# Mutational analysis of a minibinder against Pichia MTR2

## Target and starting design

The target is the mRNA transport regulator MTR2 from Pichia, a protein involved in exporting mRNA from the nucleus.

Target sequence, possibly a single domain: MNGFQIAGQSQPNGFQNRDNSATVENYLTKLLESLDEPISNQQAIMKILPQLHQNPRIIINGNPFGSREQFQQLWARLPLSNHQITSCDVHFIPTNNTNNPSDGQYIVSAHLKVRFDESGKNKIGETASFNNTTTSSTRNIWSHWFGVSLSLVADSTIISNSNTEAISIWDYRFTENPISSVFKVN

Starting binder, a 90-residue helical protein: MRRLRATREELERIVEVIEEYRRLLERLFRGEVDVEEFVEEDRRLRRRFREALEEMPDEDKELFVRLFMYYMVDSRALRRKARELRARLD

Structure prediction before any mutation:
């Protein structure tokens, strides 16, 4: 009688051997840094989430975008953001290609928190034209934290090269509506 | 409890700009505006937003600036806020 069963282990060996959870979480940190970094000029807009595939499926708060460039242009006009990962679940889905068992996709489901700079500048550093106050402070004026739910799909090539245009799906949603916490009317 | 001090006329101008920006975002999402047009319209509407705020008390300015900055990516939230502001006028 065989007293050892593969099903008694927490993960199948083949499936767990392709679960690079720590590496993928570090990759997600890099993606979020690209959303959070100030941008010096209009040409640097392509540095916003540069790992997007050329024809990605991008959804922000339920609004699909027609192209990655349209998303990058809109994101550049938002306030400077600061993200932190609160949880990150990573799953590897292999392709049916038996010649290369490392081929496949990572599915990432993450919970994040984000805060925004309320200084009146957007991510490109343009002083908001609706604010006459010139600040000499080098410090950001951070909002409180807002919750975010993120789902993404990335090609397994990210393990060997984190700079490839590997993200085919990016679905980013606030789990709390920031506008209701900022504006109150008696 | 925070109360708006802005006049009805000032609130109406702000609501108009918010609605125009919401419509710009919806065109962007549907792919009906190219990148160059979006950049130009974004700058124009931000200028109009500043002009509509010019005469408001500073505390009201701060609230509307924060509203606009947080919700530029969510046209439905902007529509709800514009409706709430209009309801206050009536």
């Amino acid at each position: 009688m065989n007293g050892f069963q593969i099903a008694g282990q927490s993960q199948p060996n083949g499936f767990q051997n392709r679960d690079n959870s720590a590496t993928v979480e570090n990759y997600l940190t890099k993606l979020l840094e690209s959303l959070d970094e100030p941008i010096s000029n209009q040409q640097a807009i392509m540095k916003i989430l540069p790992q997007l595939h050329q024809n990605p499926r991008i959804i922000i708060n339920g609004n699909p975008f027609g192209s990655r460039e349209q998303f990058q242009q809109l994101w550049a006009r938002l306030p400077l953001s600061n993200h932190q990962i609160t949880s990150c679940d990573v799953h590897f889905i292999p392709t049916n290609n038996t010649n290369n068992p490392s081929d496949g996709q990572y599915i990432v489901s993450a919970h994040l928190k984000v805060r925004f700079d309320e200084s009146g500048k957007n991510k490109i550093g343009e002083t908001a034209s609706f604010n006459n106050t010139t600040t000499s402070s080098t410090r950001n004026i951070w909002s409180h934290w807002f919750g975010v739910s993120l789902s993404l799909v990335a090609d397994s090539t990210i393990i060997s090269n984190s700079n490839t245009e590997a993200i085919s799906i990016w679905d980013y949603r606030f789990t709390e509506n920031p506008i209701s916490s900022v504006f109150k009317v008696n | 409890m925070r109360r708006l001090r802005a006049t009805r006329e000032e609130l109406e101008r702000i609501v108009e700009v918010i609605e125009e920006y919401r419509r710009l975002l919806e065109r962007l999402f549907r792919g009906e505006v190219d990148v160059e047009e979006f950049v130009e319209e974004d700058r124009r509407l931000r200028r109009r937003f500043r002009e509509a705020l010019e005469e408001m008390p500073d505390e009201d300015k701060e609230l509307f600036v924060r509203l606009f900055m947080y919700y530029m990516v969510d046209s439905r939230a902007l529509r709800r806020k514009a409706r709430e502001l209009r309801a206050r006028l009536d």

The site includes a target helix bearing Gln70, Leu74 and Arg77, nearby hydrophobic residues such as Ile60, Leu78 and Phe116, a loop containing Phe130, and the C-terminal segment around Phe183.

None of these binders was made or tested: all structures and binding effects are computed. Mutations always refer to the binder, and each variant is compared with the baseline, the best design up to that point.

## Val73→Met + Arg88→Gln

This pair is predicted to strengthen binding. At the end of helix 3, Met73 keeps valine's contacts with target Ile60 and Leu78 and also reaches Leu74, Trp75 and Phe174. In helix 4, Arg88 has no stable target contact, whereas Gln88 hydrogen-bonds to the backbone of target Phe183 and Val185. Binder Arg2 also gains backbone hydrogen bonds to that strand. Both mutations plausibly contribute, though this variant cannot separate them, and both enter the baseline.

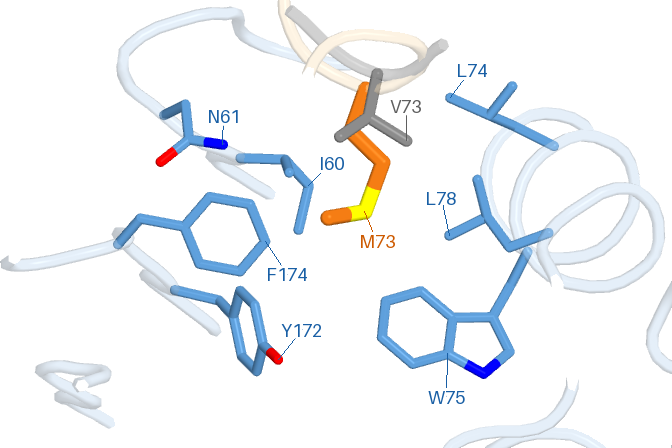
Val73→Met, with the old side chain in gray, the new one in orange and target residues, including Ile60, Trp75, Leu78 and Phe174, in blue. These views use one predicted model apiece and draw its polar contacts as dashes; the text counts only contacts that most of the models share.

## Arg23→Asp

The predicted effect is positive. Neither side chain at this helix 1 position makes a lasting target contact, although binder Leu4 now packs against target Lys184. Local contacts do not explain the gain; an indirect effect of reversing the charge is possible. Asp23 is retained.

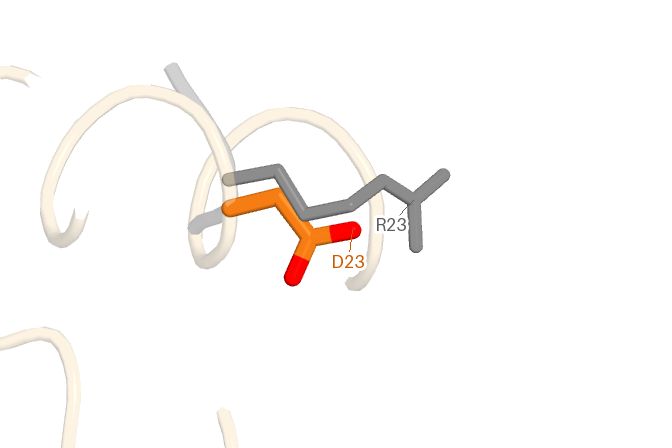
Arg23→Asp, with no target residue near enough to be drawn.

## Lys81→Trp

This mutation is predicted to be strongly deleterious. Lys81, in helix 4, hydrogen-bonds to the backbone of target Ser181 and packs against Phe183. Tryptophan preserves only the packing, and binder Phe64 and Glu84 lose their contacts with the same target segment. A rigid, bulky ring may fit poorly where a flexible hydrogen-bond donor lay. Lys81 stays.

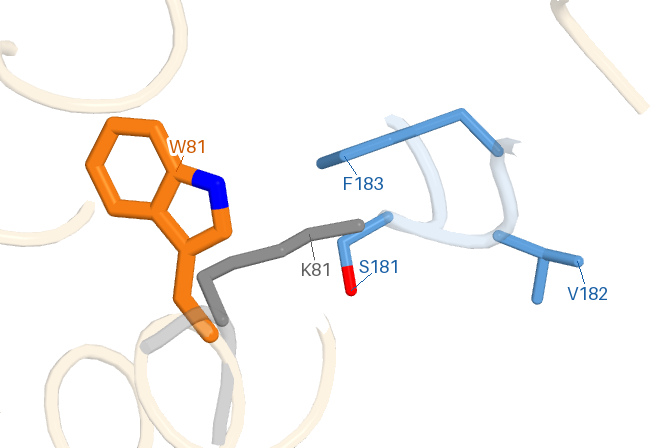
Lys81→Trp beside target Ser181, Val182 and Phe183.

## Asp42→Glu + Leu67→Ile

The modelled interface deteriorates. In helix 2, Glu42 maintains the salt bridge to target Arg77 and adds packing against it. In helix 3, Ile67 still touches target Phe183 but loses leucine's contact with Ile179. Binder Leu4 also loses contact with target Lys184 and Asn186. Either conservative change could be responsible, and neither is kept.

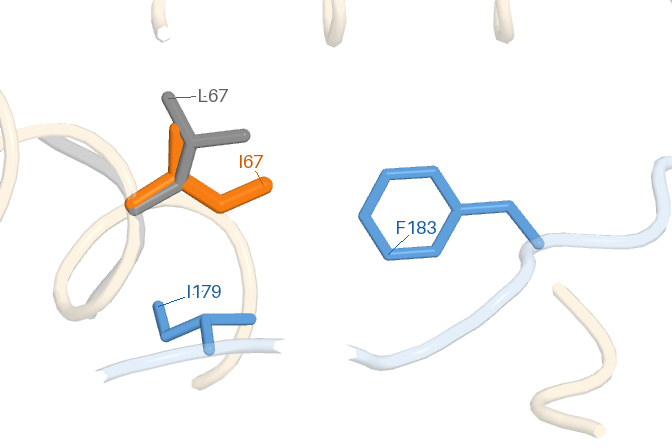
Leu67→Ile with target Ile179 and Phe183.

## Gln88→Asp

Aspartate is predicted to weaken binding. Gln88 hydrogen-bonds to the target backbone at Phe183 and Val185 and packs against Lys184 and Val185, whereas Asp88 only grazes Val185. The shorter carboxylate probably lacks the necessary reach and cannot donate hydrogen bonds to backbone carbonyls. The baseline keeps glutamine.

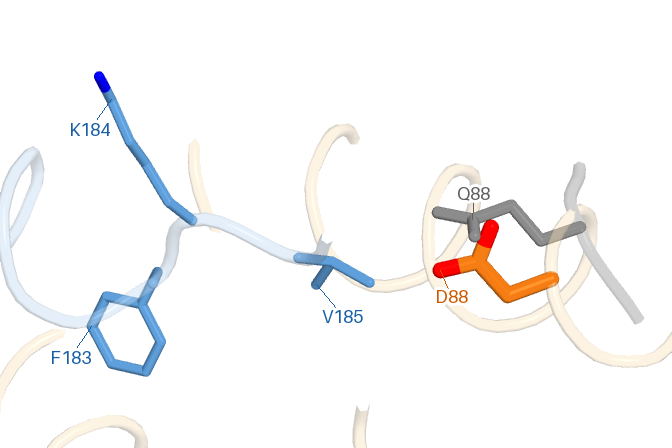
Gln88→Asp alongside target Phe183, Lys184 and Val185.

## Ser75→Tyr

This substitution is predicted to be beneficial. At the start of helix 4, a serine hydrogen bond to target Asn63 gives way to tyrosine packing against the same residue. Binder Phe29 also gains contacts with target Ile60, Gly66 and Leu74. The broad ring may cover this loop better and help seat the neighbouring binder surface. Tyr75 is carried forward.

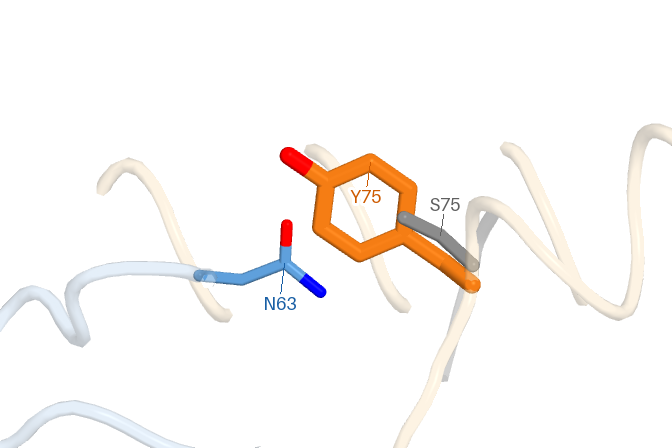
Ser75→Tyr next to target Asn63.

## Phe29→Val

The predicted effect is strongly negative. Phe29, in helix 1, spans target Ile60, Asn63, Phe65 and Leu74 and forms a backbone hydrogen bond with Gly66. Valine reaches only Phe65, and adjacent binder Leu28 loses its packing against target Phe65 and Leu74. A small hydrophobic side chain appears insufficient to fill this space, so Phe29 remains.

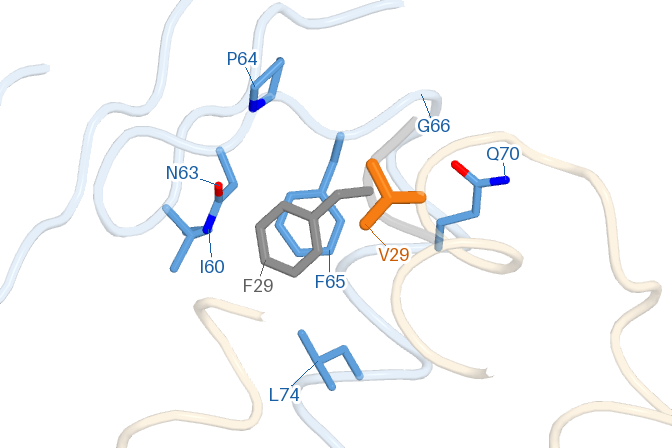
Phe29→Val among target Ile60, Asn63, Phe65 and Leu74.

## Arg2→His + Leu28→His + Val35→Pro

Together, these mutations are predicted to strengthen binding substantially. His2 preserves the backbone pairing with target Val182 and Lys184. In helix 1, His28 gives up leucine's packing against target Phe65 and Leu74, instead hydrogen-bonding with Gln70 and packing against Gln70 and Gln73. Pro35 keeps valine's contact with target Gln73 but not Glu69.

Histidine may suit the polar glutamines, and proline may stiffen the start of helix 2, but the individual contributions are unresolved. All three join the baseline.

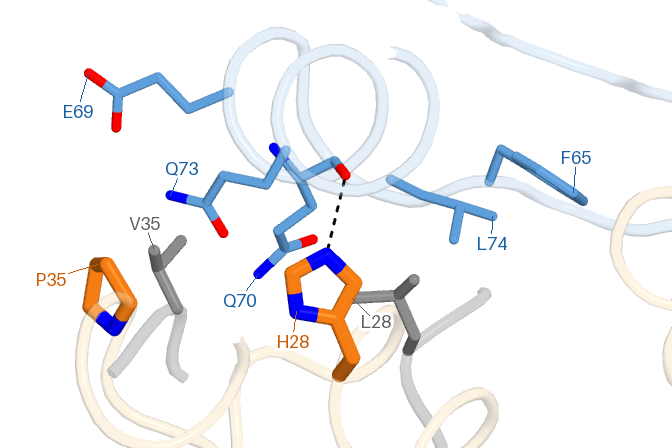
Leu28→His and Val35→Pro near target Phe65, Glu69, Gln70, Gln73 and Leu74.

## Tyr75→Arg

The modelled interface deteriorates sharply. In the current baseline, Tyr75 packs against target Asn63 and Phe65 and hydrogen-bonds to the Pro64 backbone. Arginine reproduces the Asn63 and Pro64 interactions but loses Phe65, and several more distant contacts disappear. Together with the serine comparison, this suggests that the aromatic ring matters more than hydrogen bonding alone. Tyr75 is preserved.

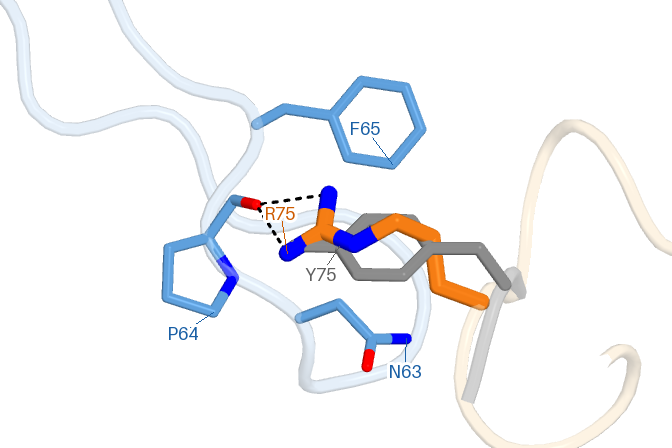
Tyr75→Arg against target Asn63, Pro64 and Phe65.

## Met73→Ile

Isoleucine is predicted to be deleterious. Met73 here packs against target Trp75, Leu78, Phe116 and Phe174, while its backbone hydrogen-bonds to Asn61. Ile73 keeps Leu78 and Phe174 and picks up Ile60 and Phe65, but loses the rest. An unbranched, flexible chain probably enters this aromatic pocket more easily than a β-branched one. Methionine stays.

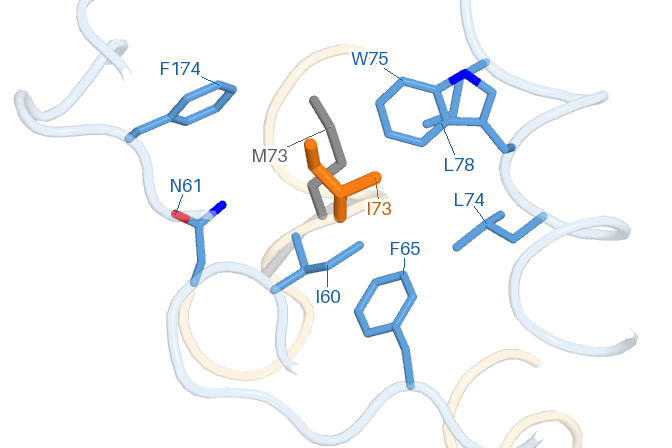
Met73→Ile surrounded by target Ile60, Phe65, Trp75, Leu78 and Phe174.

## Lys81→Arg

This exchange is predicted to be neutral. Lysine hydrogen-bonds to target Ser181; arginine bonds to that residue's backbone and also packs against Phe183. Unlike tryptophan, both are long, flexible, positively charged donors, which may explain their equivalence. With no clear gain, the baseline keeps Lys81.

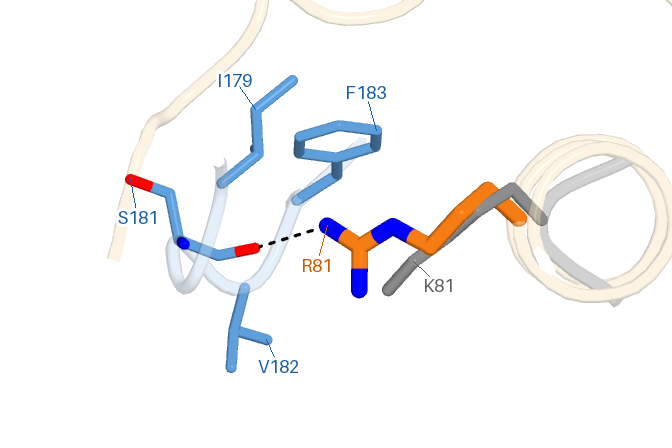
Lys81→Arg near target Ile179, Ser181 and Phe183.

## Met73→Val

Restoring the original valine is predicted to weaken binding greatly. Val73 touches target Ile60, Leu74 and Leu78, but loses methionine's contacts with Trp75, Phe116 and Phe174 and the backbone bond to Asn61. The order of methionine, then isoleucine, then valine is consistent with a pocket that rewards reach. This reversion isolates the value of Met73, which remains in place.

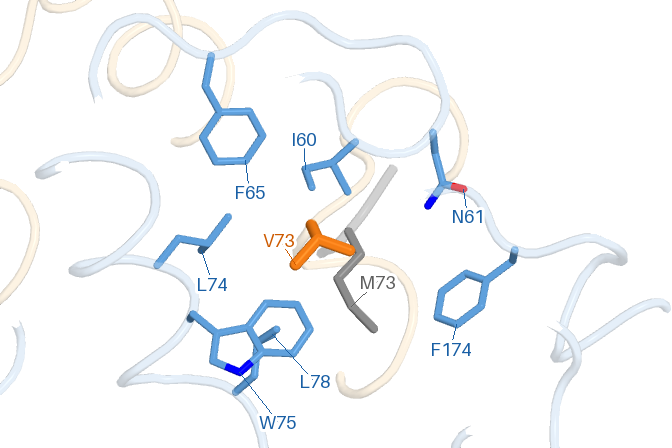
Met73→Val with target Ile60, Leu74, Trp75, Leu78 and Phe174.

## Leu25→Met + Phe68→Leu + Gln88→Met

The combination has a large negative predicted effect. In helix 1, Met25 makes only marginal contact with target Leu74, against which leucine packs. In helix 3, Leu68 still meets target Phe130, but without an aromatic ring. Met88 lies along target Phe183, Lys184 and Val185 but lacks glutamine's hydrogen bonds. Binder His28 also loses contacts with the target helix. The loss cannot be assigned to one mutation, and all are discarded.

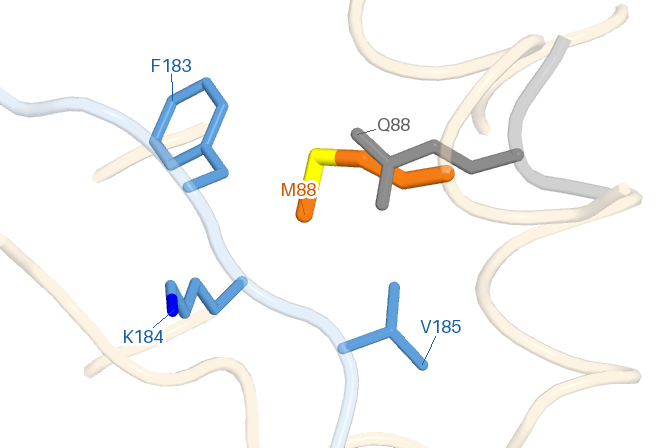
Gln88→Met along target Phe183, Lys184 and Val185.

## Arg43→His + Arg46→Glu

This pair is predicted to be highly deleterious. In baseline helix 2, Arg43 forms a salt bridge with target Glu126, despite lying near the like-charged Arg77. Arg46 hydrogen-bonds to the backbone of target Arg77 and Ala128 and packs against Phe130. The variant yields no reliable binding mode, so its contacts cannot be described. Losing charged donors suited to a carboxylate and backbone carbonyls is a plausible cause, though either mutation could dominate. Both arginines stay.

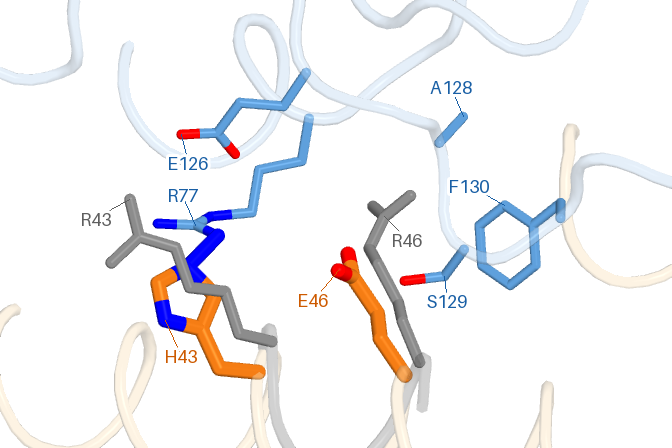
Arg46→Glu and Arg43→His with target Arg77, Glu126, Ala128 and Phe130.

## Arg46→Tyr + Gln88→Gly

Predicted binding weakens markedly, and the binder again cannot be placed with confidence. Tyrosine is unlikely to reproduce the way Arg46 bridges the backbone of target Arg77 and Ala128. Glycine removes the side chain that bonds to target Phe183 and Val185, and may also loosen helix 4. Neither mutation is isolated here, and neither is adopted.

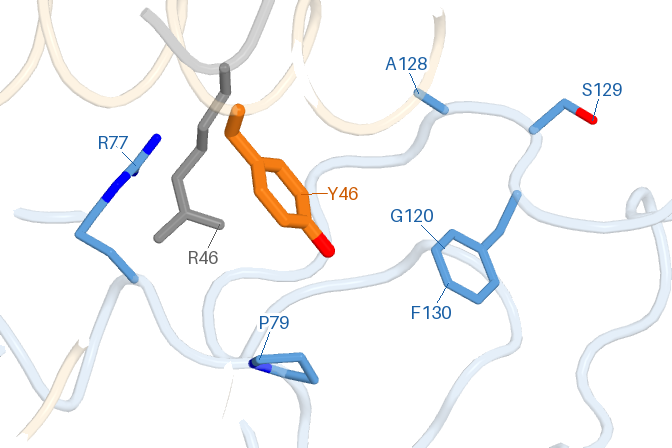
Arg46→Tyr near target Arg77, Ala128, Ser129 and Phe130.

## Phe68→Tyr

The added hydroxyl is predicted to be strongly deleterious. Both rings pack against target Phe130, so the local contact does not explain the result. Elsewhere, binder Leu25 loses target Leu74, and His28 loses interactions with target Gln70 and Gln73. The hydroxyl may be poorly accommodated and shift how the binder sits. Phe68 is retained.

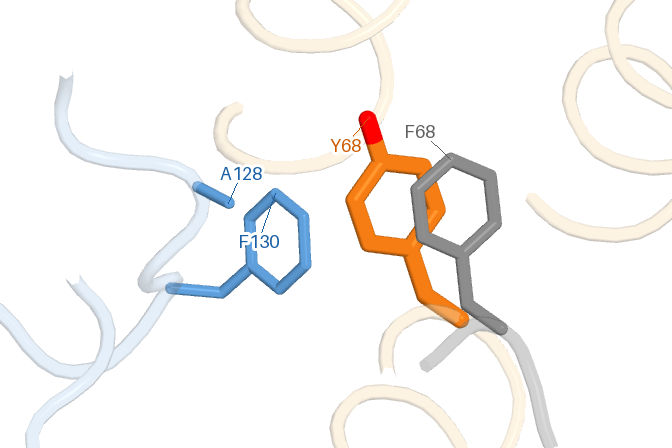
Phe68→Tyr beside target Ala128 and Phe130.

## Leu85→Val

The modelled interface is about as favorable as before. Both side chains pack from helix 4 against target Phe183, and the loss of contact between binder Met72 and target Phe130 carries no evident cost. This position appears to tolerate a smaller hydrophobic residue. The baseline keeps leucine.

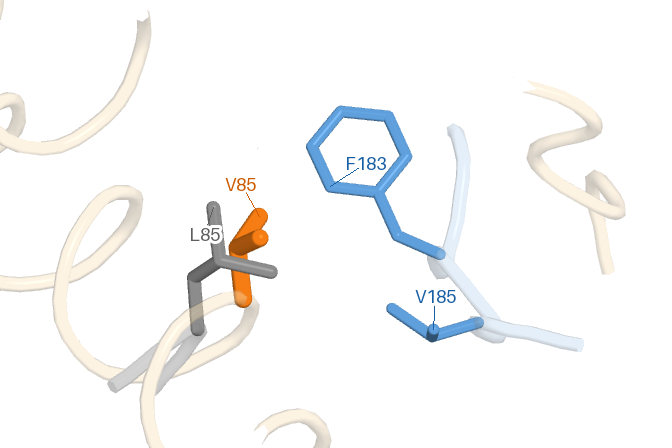
Leu85→Val with target Phe183 and Val185.

## Pro35→Gly + Val39→Glu + Leu85→Met

A large deterioration is predicted for this set. Gly35 retains little of proline's packing against target Gln73. Glu39 still contacts target Gln42, and Met85 still contacts Phe183, while binder Leu25 and Phe29 lose some packing on and near the target helix. Added flexibility at the start of helix 2 could be responsible, but the other mutations cannot be excluded. None is carried forward.

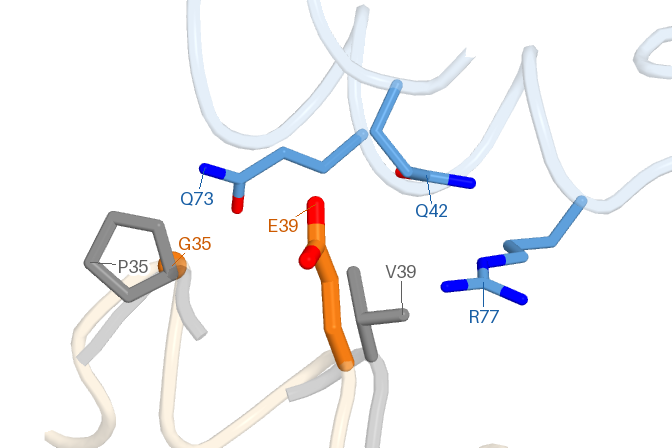
Val39→Glu and Pro35→Gly near target Gln42, Gln73 and Arg77.

## Final design

The best design is the baseline established by Arg2→His + Leu28→His + Val35→Pro, which also carries Arg23→Asp, Val73→Met, Ser75→Tyr and Arg88→Gln. It is predicted to bind much more strongly than the starting design, and its interface is modelled with confidence.

Final sequence: MHRLRATREELERIVEVIEEYRDLLERHFRGEVDPEEFVEEDRRLRRRFREALEEMPDEDKELFVRLFMYYMMDYRALRRKARELRAQLD

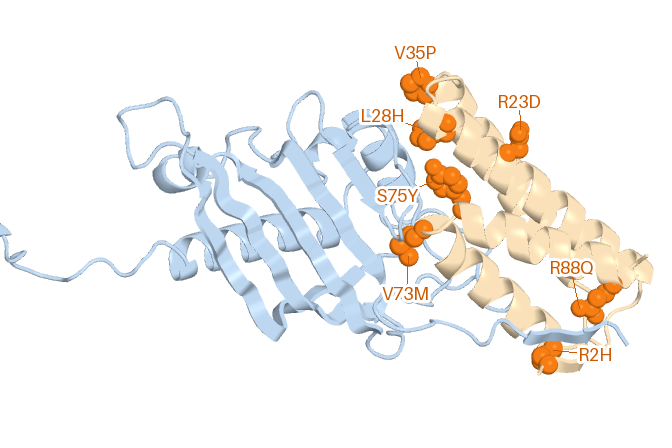
The final complex, with the target in pale blue, the binder in pale orange and side chains that differ from the start as orange spheres.

## What the predictions favor

The clearest preferences concern hydrophobic fit. The predictions favor a long, unbranched methionine at binder position 73, reaching target Trp75, Leu78, Phe116 and Phe174. They also favor aromatic rings at binder positions 29 and 75, around target Phe65, and phenylalanine at position 68, against target Phe130.

Polar contacts surround this core. Binder Gln88 suits the exposed backbone of the target's C-terminal strand, with which the binder's N-terminus also pairs, and position 81 accepts lysine or arginine beside target Ser181. Binder His28 and Pro35 along the target helix, and Arg43 and Arg46 near the target's Glu126–Phe130 loop, are worth preserving, although their support comes only from combined mutations. Binder Asp23 is favored without any direct contact, and position 85 accepts leucine or valine.

The predictions disfavor β-branched residues at binder position 73, valine at 29, a ring hydroxyl at 68, arginine at 75, tryptophan at 81 and aspartate at 88.